Researcher: The target is Activator of Hsp90 ATPase homologue 1/2-like C-terminal domain-containing protein, from bacteria: MSYTIKHLLHIKSSIDDVFDALTDIQKLQKWYTSETSGESKLNGNINFKFGEIDFKIQITEYEKNKKITWECVDTSLEALIGQKYTYELDENSDKTRVRYSQSAFEDQDDFYANMNYSIGKYLESLRQFCQSGVSEGFGNDGYRS

The starting binder is an antibody Fv: VH: QVQLQESGPGLVKPSETLSLTCTVSGFKVKGSPLHWVRQAPGKGLEWLGVIIPIEFAYYNTPFTSRLTISVDTSKNQFSLKLSSVTAADTAVYYCARPDKHGLEHWGQGTLVTVSS VL: EIVLTQSPDFQSVTPKEKVTITCRASQSVRNFLHWYQQKPDQSPKLLIKHANQLLSGIPSRFSGSGSGTDFTLTINSLEAEDAATYYCQQSASSTLTFGQGTKLEIK

A model of the two together, with the target as the first chain:
């Protein structure tokens, strides 16, 4: 059995700005985690660190201003390896609509529930960064613990 | 050098709460995953749960209602509490830390006996 | 829950012999399978991570193989100090599990 976390959010910012926040290494350092490095391109690898946790992804889909997919290729949380994280963008009135999905989970247990809450926090960080430039990513001054 | 050491009462009465501490050195507690594993006498290893950076804990399914794992960063200590114990909870309890993958560092273990 | 079944449960072995221990997973764990050695009254010791990656300081007579559901730990020429219980463990799931153990004793 396979389960997917989904989120839908609206950001008061242009689709260009939102997509740039998802792909620019220095912007990822602000809204996601301050220890972000790598190459943000199709088949490129990005490494994120959250304290002692490594989280390495490969970009497996890249459609400018429309879609980006990360695949987890290595992490100390090995249950996440092979997961896909997809952001799909379109315009909805004066806002950018973001459809997020994270798959696959083997169960809807506490691990699933915690990841669901955790990604919601980071998606809010993305939204605030794009709307007002606030840096709420892990390791940033605005991080909400 | 990474070191872990479990401590706590060796005897706990049925229905009470088992409480253990893992004192660590050689790494910063904040942001470091730490696992608890137990082994009943003559039996195999049983994973209990993990606390992950930013004090998030995840437990093996049979223990979700009875188990709490926590951290005190000022004391370099992790804690385990298991409520409503029975004789089936008699075991050697270990704390263990991965170095990225696999549980590379283990404490010496502490025997907890559940008996009237 | 991913169940790991080891075989055999117990084996009496002669020094210098080749010893093989198997671990079968109830579903694929890819290569996220690790092997531990535990001697009496001691903590487990990680020998091999990710099916076949020998940890530093572990004798080269130990090796691991397999992927998916079927894994093997091999001791190529058994030494007396290898008498111990061996466990496989998977980390492919959010819930970590161990095999039931394989005890090796010297004849």
């Amino acid at each position: 059995m396979s389960y997917t976390i989904k989120h839908l959010l609206h950001i008061k910012s242009s689709i260009d700005d939102v997509f740039d926040a998802l792909t620019d290494i220095q912007k990822l350092q602000k809204w996601y985690t301050s220890e972000t490095s790598g190459e943000s391109k199709l088949n490129g690898n990005i490494n994120f660190k959250f304290g002692e946790i490594d989280f390495k992804i490969q970009i497996t889909e890249y459609e400018k201003n429309k879609k980006i997919t990360w695949e987890c290729v290595d992490t100390s949380l090995e249950a996440l390896i092979g997961q896909k994280y997809t952001y799909e963008l379109d315009e909805n009135s004066d806002k950018t609509r973001v459809r997020y999905s994270q798959s696959a989970f083997e169960d809807q247990d506490d691990f699933y529930a915690n990841m669901n809450y955790s990604i919601g926090k980071y998606l809010e960080s993305l939204r605030q960064f794009c709307q007002s430039g606030v840096s709420e990513g892990f390791g940033n001054d605005g991080y909400r613990s | 050098q990474v070191q872990l050491q479990e401590s706590g009462p060796g005897l706990v009465k049925p229905s009470e709460t088992l409480s253990l501490t893992c004192t660590v050195s050689g790494f910063k507690v904040k942001g470091s995953p730490l696992h608890w594993v137990r082994q009943a006498p003559g039996k195999g290893l049983e994973w209990l749960g993990v606390i992950i950076p930013i004090e998030f804990a995840y437990y093996n399914t049979p223990f979700t209602s009875r188990l709490t794992i926590s951290v005190d960063t000022s004391k370099n200590q992790f804690s385990l509490k298991l409520s409503s114990v029975t004789a089936a909870d008699t075991a050697v309890y270990y704390c263990a830390r991965p170095d990225k993958h696999g549980l590379e560092h283990w404490g010496q273990g502490t025997l907890v006996t559940v008996s009237s | 829950e991913i169940v790991l079944t080891q075989s055999p449960d117990f084996q009496s072995v002669t020094p210098k012999e080749k010893v093989t221990i198997t671990c079968r997973a109830s579903q694929s764990v890819r290569n996220f399978l690790h092997w531990y050695q535990q001697k009496p009254d001691q903590s487990p010791k990680l020998l091999i991570k990710h099916a076949n990656q020998l940890l530093s300081g572990i004798p080269s007579r130990f090796s691991g193989s397999g992927s998916g559901t079927d894994f093997t730990l091999t001791i190529n020429s058994l030494e007396a100090e290898d008498a111990a219980t061996y466990y496989c463990q998977q980390s492919a799931s959010s819930t970590l599990t161990f095999g039931q153990g394989t005890k090796l004793e010297i004849k």

How does it sit?

Modeller: All structures and binding changes here are computed, and none is confirmed by measurement. Numbering runs sequentially along each chain.

The Fv covers an acidic surface with hydrophobic patches. Target Glu78, in a helix, takes hydrogen bonds from heavy-chain His101 and light-chain His50 and Ser91. Heavy-chain Lys100 forms a salt bridge with target Asp54, while CDR-H2 lies against target residues including Ile53, Leu77 and Phe111. This design is our first reference.

Researcher: Is light-chain p.Ser91Asp/p.Ser94Val predicted to strengthen or weaken binding?

Modeller: To weaken it greatly. In the reference, these CDR-L3 serines hydrogen-bond to target Glu78 and Asp109, respectively. The candidate cannot be placed reliably. Aspartate probably repels Glu78, and valine has no hydroxyl to offer Asp109, but their effects cannot be separated.

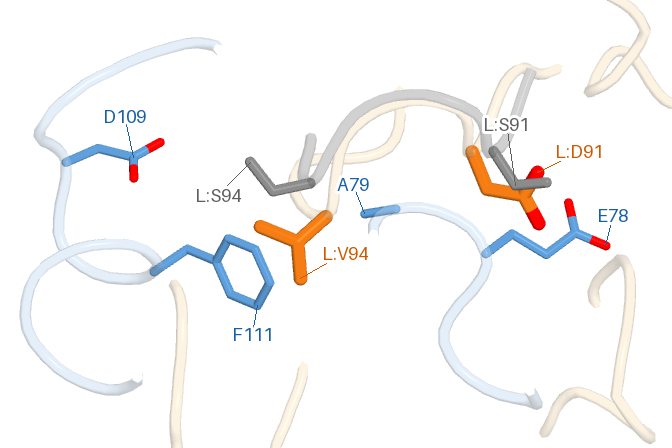
Light-chain p.Ser91Asp/p.Ser94Val near target Glu78, Ala79, Asp109 and Phe111, with old side chains gray, new ones orange and target residues blue. Throughout, dashed lines are the polar contacts of just the one model drawn; only those that persist from model to model count as bonds in the text.

Researcher: How does heavy-chain p.Ile52Leu/light-chain p.Ser91Asp look for binding?

Modeller: Very poor; predicted binding deteriorates sharply. Heavy-chain Ile52 originally rests against target Ile53 and Leu77, but the new arrangement is too uncertain to read. Both candidates so far put an acid beside target Glu78, which makes that mutation the suspect without clearing the leucine.

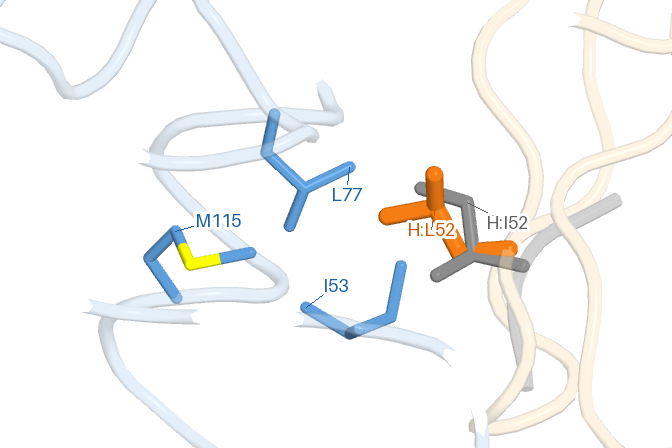
Heavy-chain p.Ile52Leu, laid onto the reference pose, near target Ile53, Leu77 and Met115.

Researcher: Does light-chain p.Ser91Ala make a better binder than the reference?

Modeller: Yes, it is predicted to bind better and becomes the reference. Alanine gives up the hydrogen bond to target Glu78 but still sits against it, and heavy-chain His101 gains a bond to the backbone of target Thr75. Glu78 has other polar partners, so the hydroxyl may be dispensable.

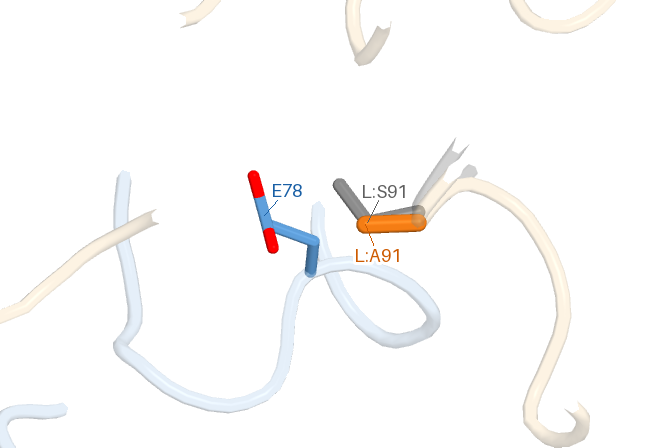
Light-chain p.Ser91Ala beside target Glu78.

Researcher: Explain what heavy-chain p.His101Tyr does to binding.

Modeller: It leaves predicted binding about unchanged, so histidine stays. In CDR-H3, both side chains hydrogen-bond to target Asp74 and lean on Glu78. Tyrosine trades the bond to target Thr75 for contact with Ser76, apparently an even exchange.

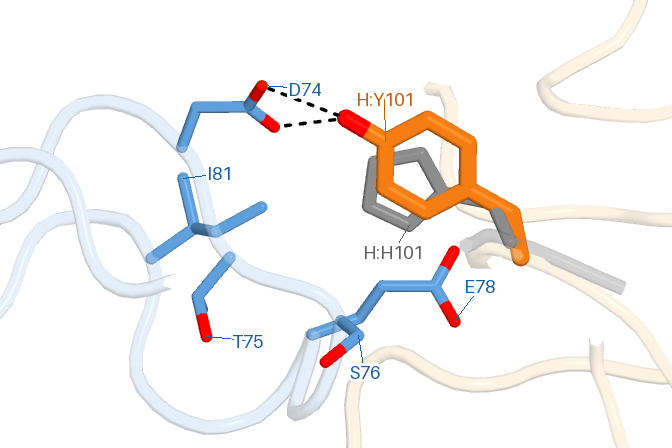
Heavy-chain p.His101Tyr among target Asp74, Thr75, Ser76 and Glu78.

Researcher: What does heavy-chain p.His101Leu do to the strength of the complex?

Modeller: It weakens the modelled complex severely and is dropped. No dependable binding geometry emerges. Leucine's side chain cannot make histidine's hydrogen bonds to target Asp74 and Thr75, and a hydrocarbon probably suits these acidic surroundings badly.

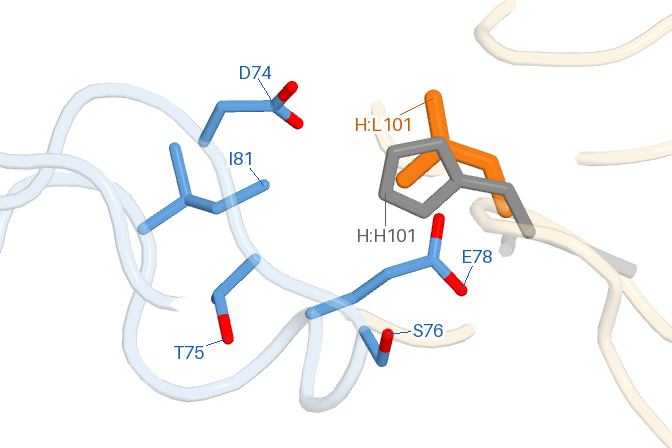
Heavy-chain p.His101Leu among target Asp74, Thr75, Ser76 and Glu78.

Researcher: Is heavy-chain p.Ser32Tyr/light-chain p.Phe32Ile expected to strengthen or weaken binding?

Modeller: It is expected to strengthen it, and both mutations enter the reference. In CDR-H1, tyrosine meets target Glu52, as serine does. In CDR-L1, isoleucine keeps phenylalanine's contacts with target Glu78 and Ile81. Elsewhere, packing is lost between heavy-chain Ile54 and target Phe138, and between light-chain His50 and target Glu78. These contacts do not explain the gain, and neither mutation can take sole credit.

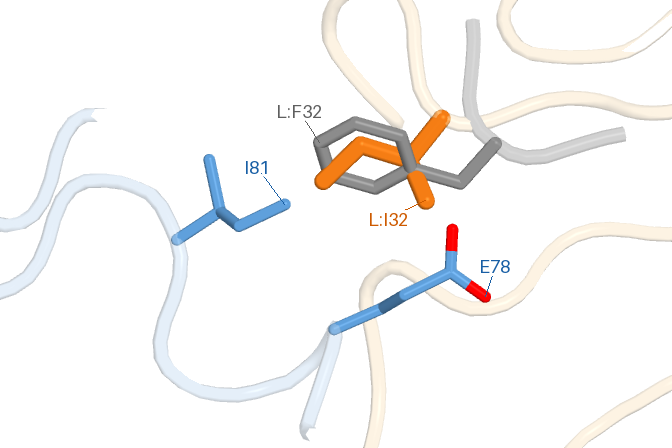
Light-chain p.Phe32Ile beside target Glu78 and Ile81.

Researcher: How does heavy-chain p.Ile52Phe look?

Modeller: Unremarkable, with computed binding about the same, so the reference stands. Isoleucine only grazes target Leu77 here, whereas the larger ring lies against both Leu77 and Phe111. Added hydrophobic contact does not guarantee a benefit.

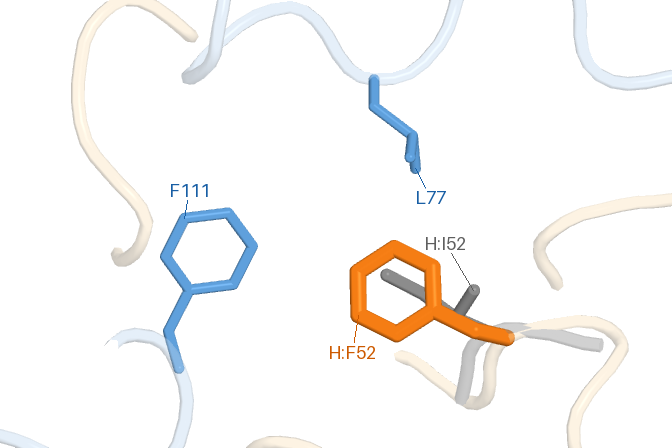
Heavy-chain p.Ile52Phe beside target Leu77 and Phe111.

Researcher: Is the heavy-chain p.Pro33Val/light-chain p.Ala91Phe candidate a better binder than the reference?

Modeller: No, they are predicted to be on par, and neither mutation is kept. Valine retains proline's contact with target Ile53 and adds Ser76. Phenylalanine extends alanine's contact with target Glu78 to Leu77 and Ala79, and its backbone hydrogen-bonds to that of Ala79. There seems to be room for a ring, although the two mutations could offset each other.

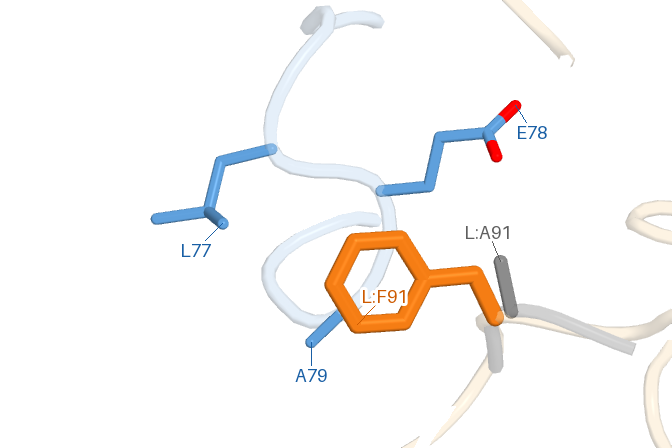
Light-chain p.Ala91Phe near target Leu77, Glu78 and Ala79.

Researcher: Explain the effect of heavy-chain p.His101Thr.

Modeller: It greatly impairs predicted binding, so histidine remains. Threonine still touches target Glu78 but loses the hydrogen bond to Asp74. Taken with tyrosine and leucine, this suggests the position needs a donor long enough to reach that strand residue; polarity alone seems insufficient.

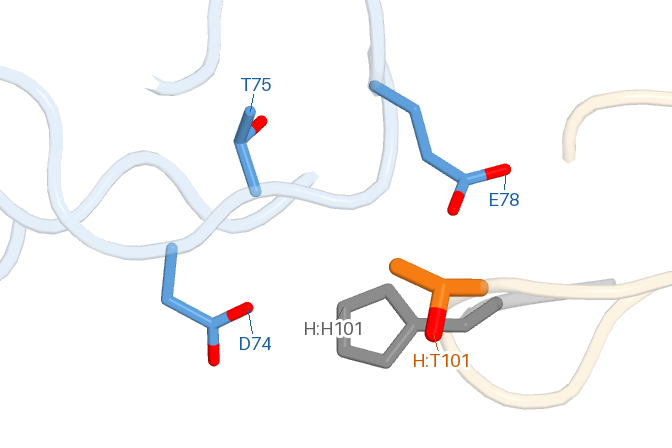
Heavy-chain p.His101Thr near target Asp74, Thr75 and Glu78.

Researcher: What does heavy-chain p.Phe56Asn do to the strength of the complex?

Modeller: Nothing notable in the prediction, so it is not adopted. Phenylalanine rests on target Phe111 and Asn114. Asparagine loses the former but hydrogen-bonds to the latter, as heavy-chain Tyr58 now does too. Polar bonds may compensate for the lost aromatic packing.

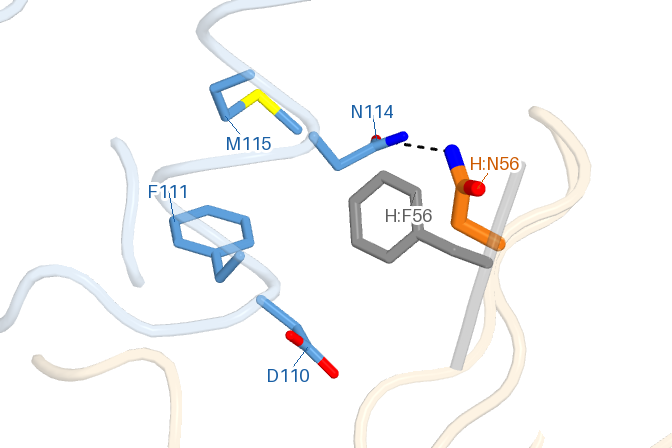
Heavy-chain p.Phe56Asn near target Asp110, Phe111, Asn114 and Met115.

Researcher: Is heavy-chain p.Gly31His predicted to strengthen or weaken binding?

Modeller: Neither; predicted binding holds about level, and glycine stays. Glycine brushes target Glu52 and Ile53, while histidine makes fuller contact with Glu52. Merely covering that loop residue appears to add little.

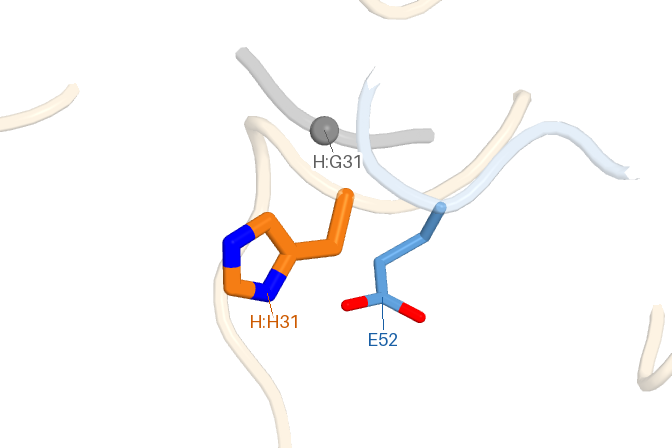
Heavy-chain p.Gly31His beside target Glu52.

Researcher: How does heavy-chain p.Ile54Asn look for binding?

Modeller: Promising: modelled binding improves, and this candidate becomes the reference. Isoleucine has no consistent target contact by this stage, and asparagine only skims target Asn114, so contacts explain little. A polar side chain may simply suit this spot better than a hydrophobic one without a partner.

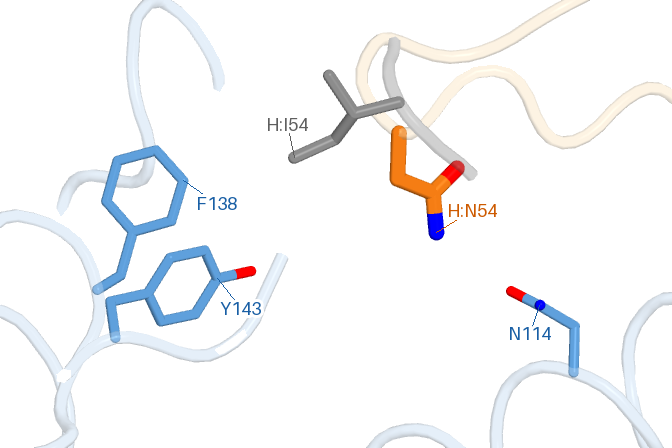
Heavy-chain p.Ile54Asn with target Asn114, Phe138 and Tyr143.

Researcher: On this reference, does heavy-chain p.Ile52Phe give a better binder?

Modeller: Yes, it is the better binder by prediction and is carried forward. Isoleucine has only glancing contact with target Leu77 and Asn114; phenylalanine settles against Leu77. Target Asp109 gains a hydrogen bond and packing from heavy-chain Tyr58 but loses its bond to light-chain Ser94, whose backbone now bonds to target Glu106. Heavy-chain Lys100 leaves target Thr75.

The same mutation is neutral alongside heavy-chain Ile54, so its benefit may depend on Asn54, perhaps through the way the loop sits.

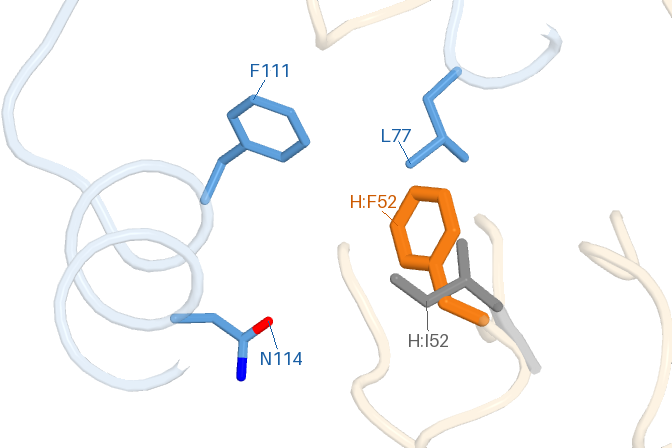
Heavy-chain p.Ile52Phe near target Leu77, Phe111 and Asn114.

Researcher: Explain what heavy-chain p.Tyr58Asp does to binding.

Modeller: It impairs computed binding, so tyrosine stays. Tyrosine hydrogen-bonds to target Asp109 and lies against it and Phe111, whereas aspartate scarcely reaches target Asp110 and Phe111. The backbone bond from light-chain Ser94 to target Glu106 also goes, though heavy-chain Lys100 regains target Thr75. Losing tyrosine's contacts and adding negative charge near two aspartates probably both hurt.

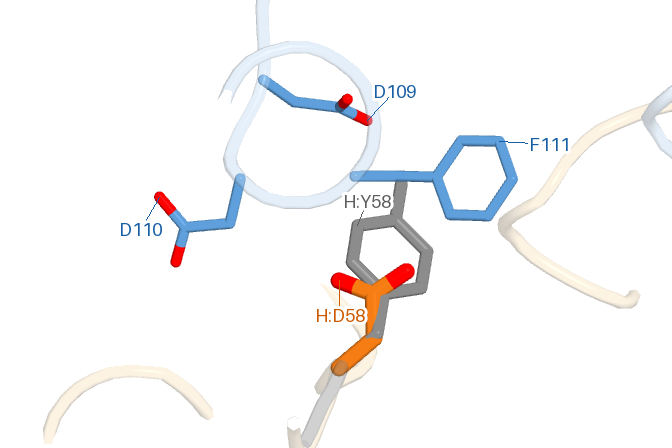
Heavy-chain p.Tyr58Asp near target Asp109, Asp110 and Phe111.

Researcher: What does heavy-chain p.Gly31Asp/light-chain p.Ala92Ser do to the complex?

Modeller: Nothing notable to its predicted strength, and neither is retained. Aspartate meets target Glu52 more fully than glycine does, while serine, like alanine, hardly contacts target Ala79. An acid seems tolerable here, possibly because water screens the charges.

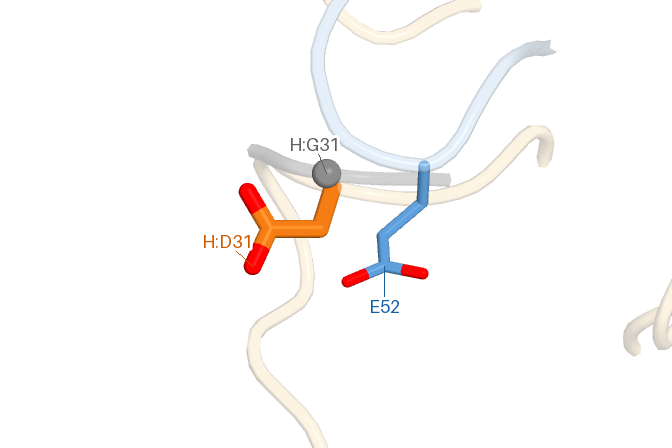
Heavy-chain p.Gly31Asp beside target Glu52.

Researcher: Which design ranks best overall?

Modeller: The one with heavy-chain p.Ser32Tyr/p.Ile52Phe/p.Ile54Asn and light-chain p.Phe32Ile/p.Ser91Ala. It is predicted to bind far better than the start, with a confidently modelled interface.

Its sequence is: VH: QVQLQESGPGLVKPSETLSLTCTVSGFKVKGYPLHWVRQAPGKGLEWLGVIFPNEFAYYNTPFTSRLTISVDTSKNQFSLKLSSVTAADTAVYYCARPDKHGLEHWGQGTLVTVSS VL: EIVLTQSPDFQSVTPKEKVTITCRASQSVRNILHWYQQKPDQSPKLLIKHANQLLSGIPSRFSGSGSGTDFTLTINSLEAEDAATYYCQQAASSTLTFGQGTKLEIK

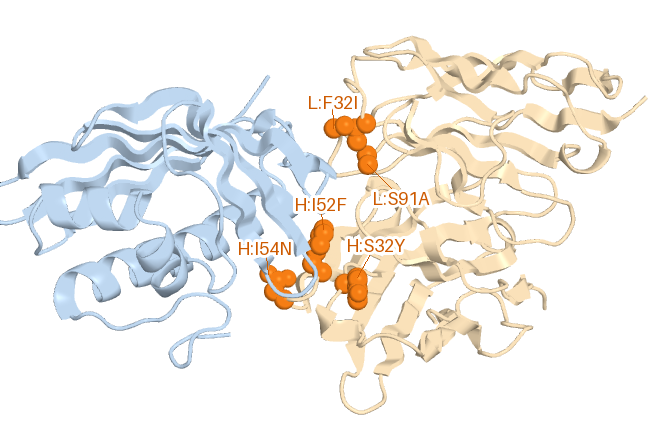
The whole final complex, with the target pale blue, the binder pale orange and side chains differing from the start as orange spheres.

Researcher: What does this target want from a binder?

Modeller: The predictions favor hydrogen-bond donors and positive charge facing its acids. Heavy-chain position 101 does best with histidine or tyrosine reaching target Asp74, while heavy-chain Lys100 forms salt bridges with target Asp54 and Asp74. Target Glu78 is held by light-chain His34 and His50 and the backbone of heavy-chain Gly102, with alanine preferred to serine beside it at light-chain 91. Light-chain Ser93 and Ser94 bond to target Glu106.

They also favor aromatics on the hydrophobic patches: heavy-chain Tyr58 against target Phe111, bonding to Asp109, and heavy-chain Phe52 against target Leu77, when accompanied by polar heavy-chain Asn54. Heavy-chain Tyr32 and light-chain Ile32 are supported only as a pair, and heavy-chain 31 and 56 look more permissive.

They disfavor leucine or threonine at heavy-chain 101, aspartate at heavy-chain 58 and, judging only from paired mutations, aspartate at light-chain 91.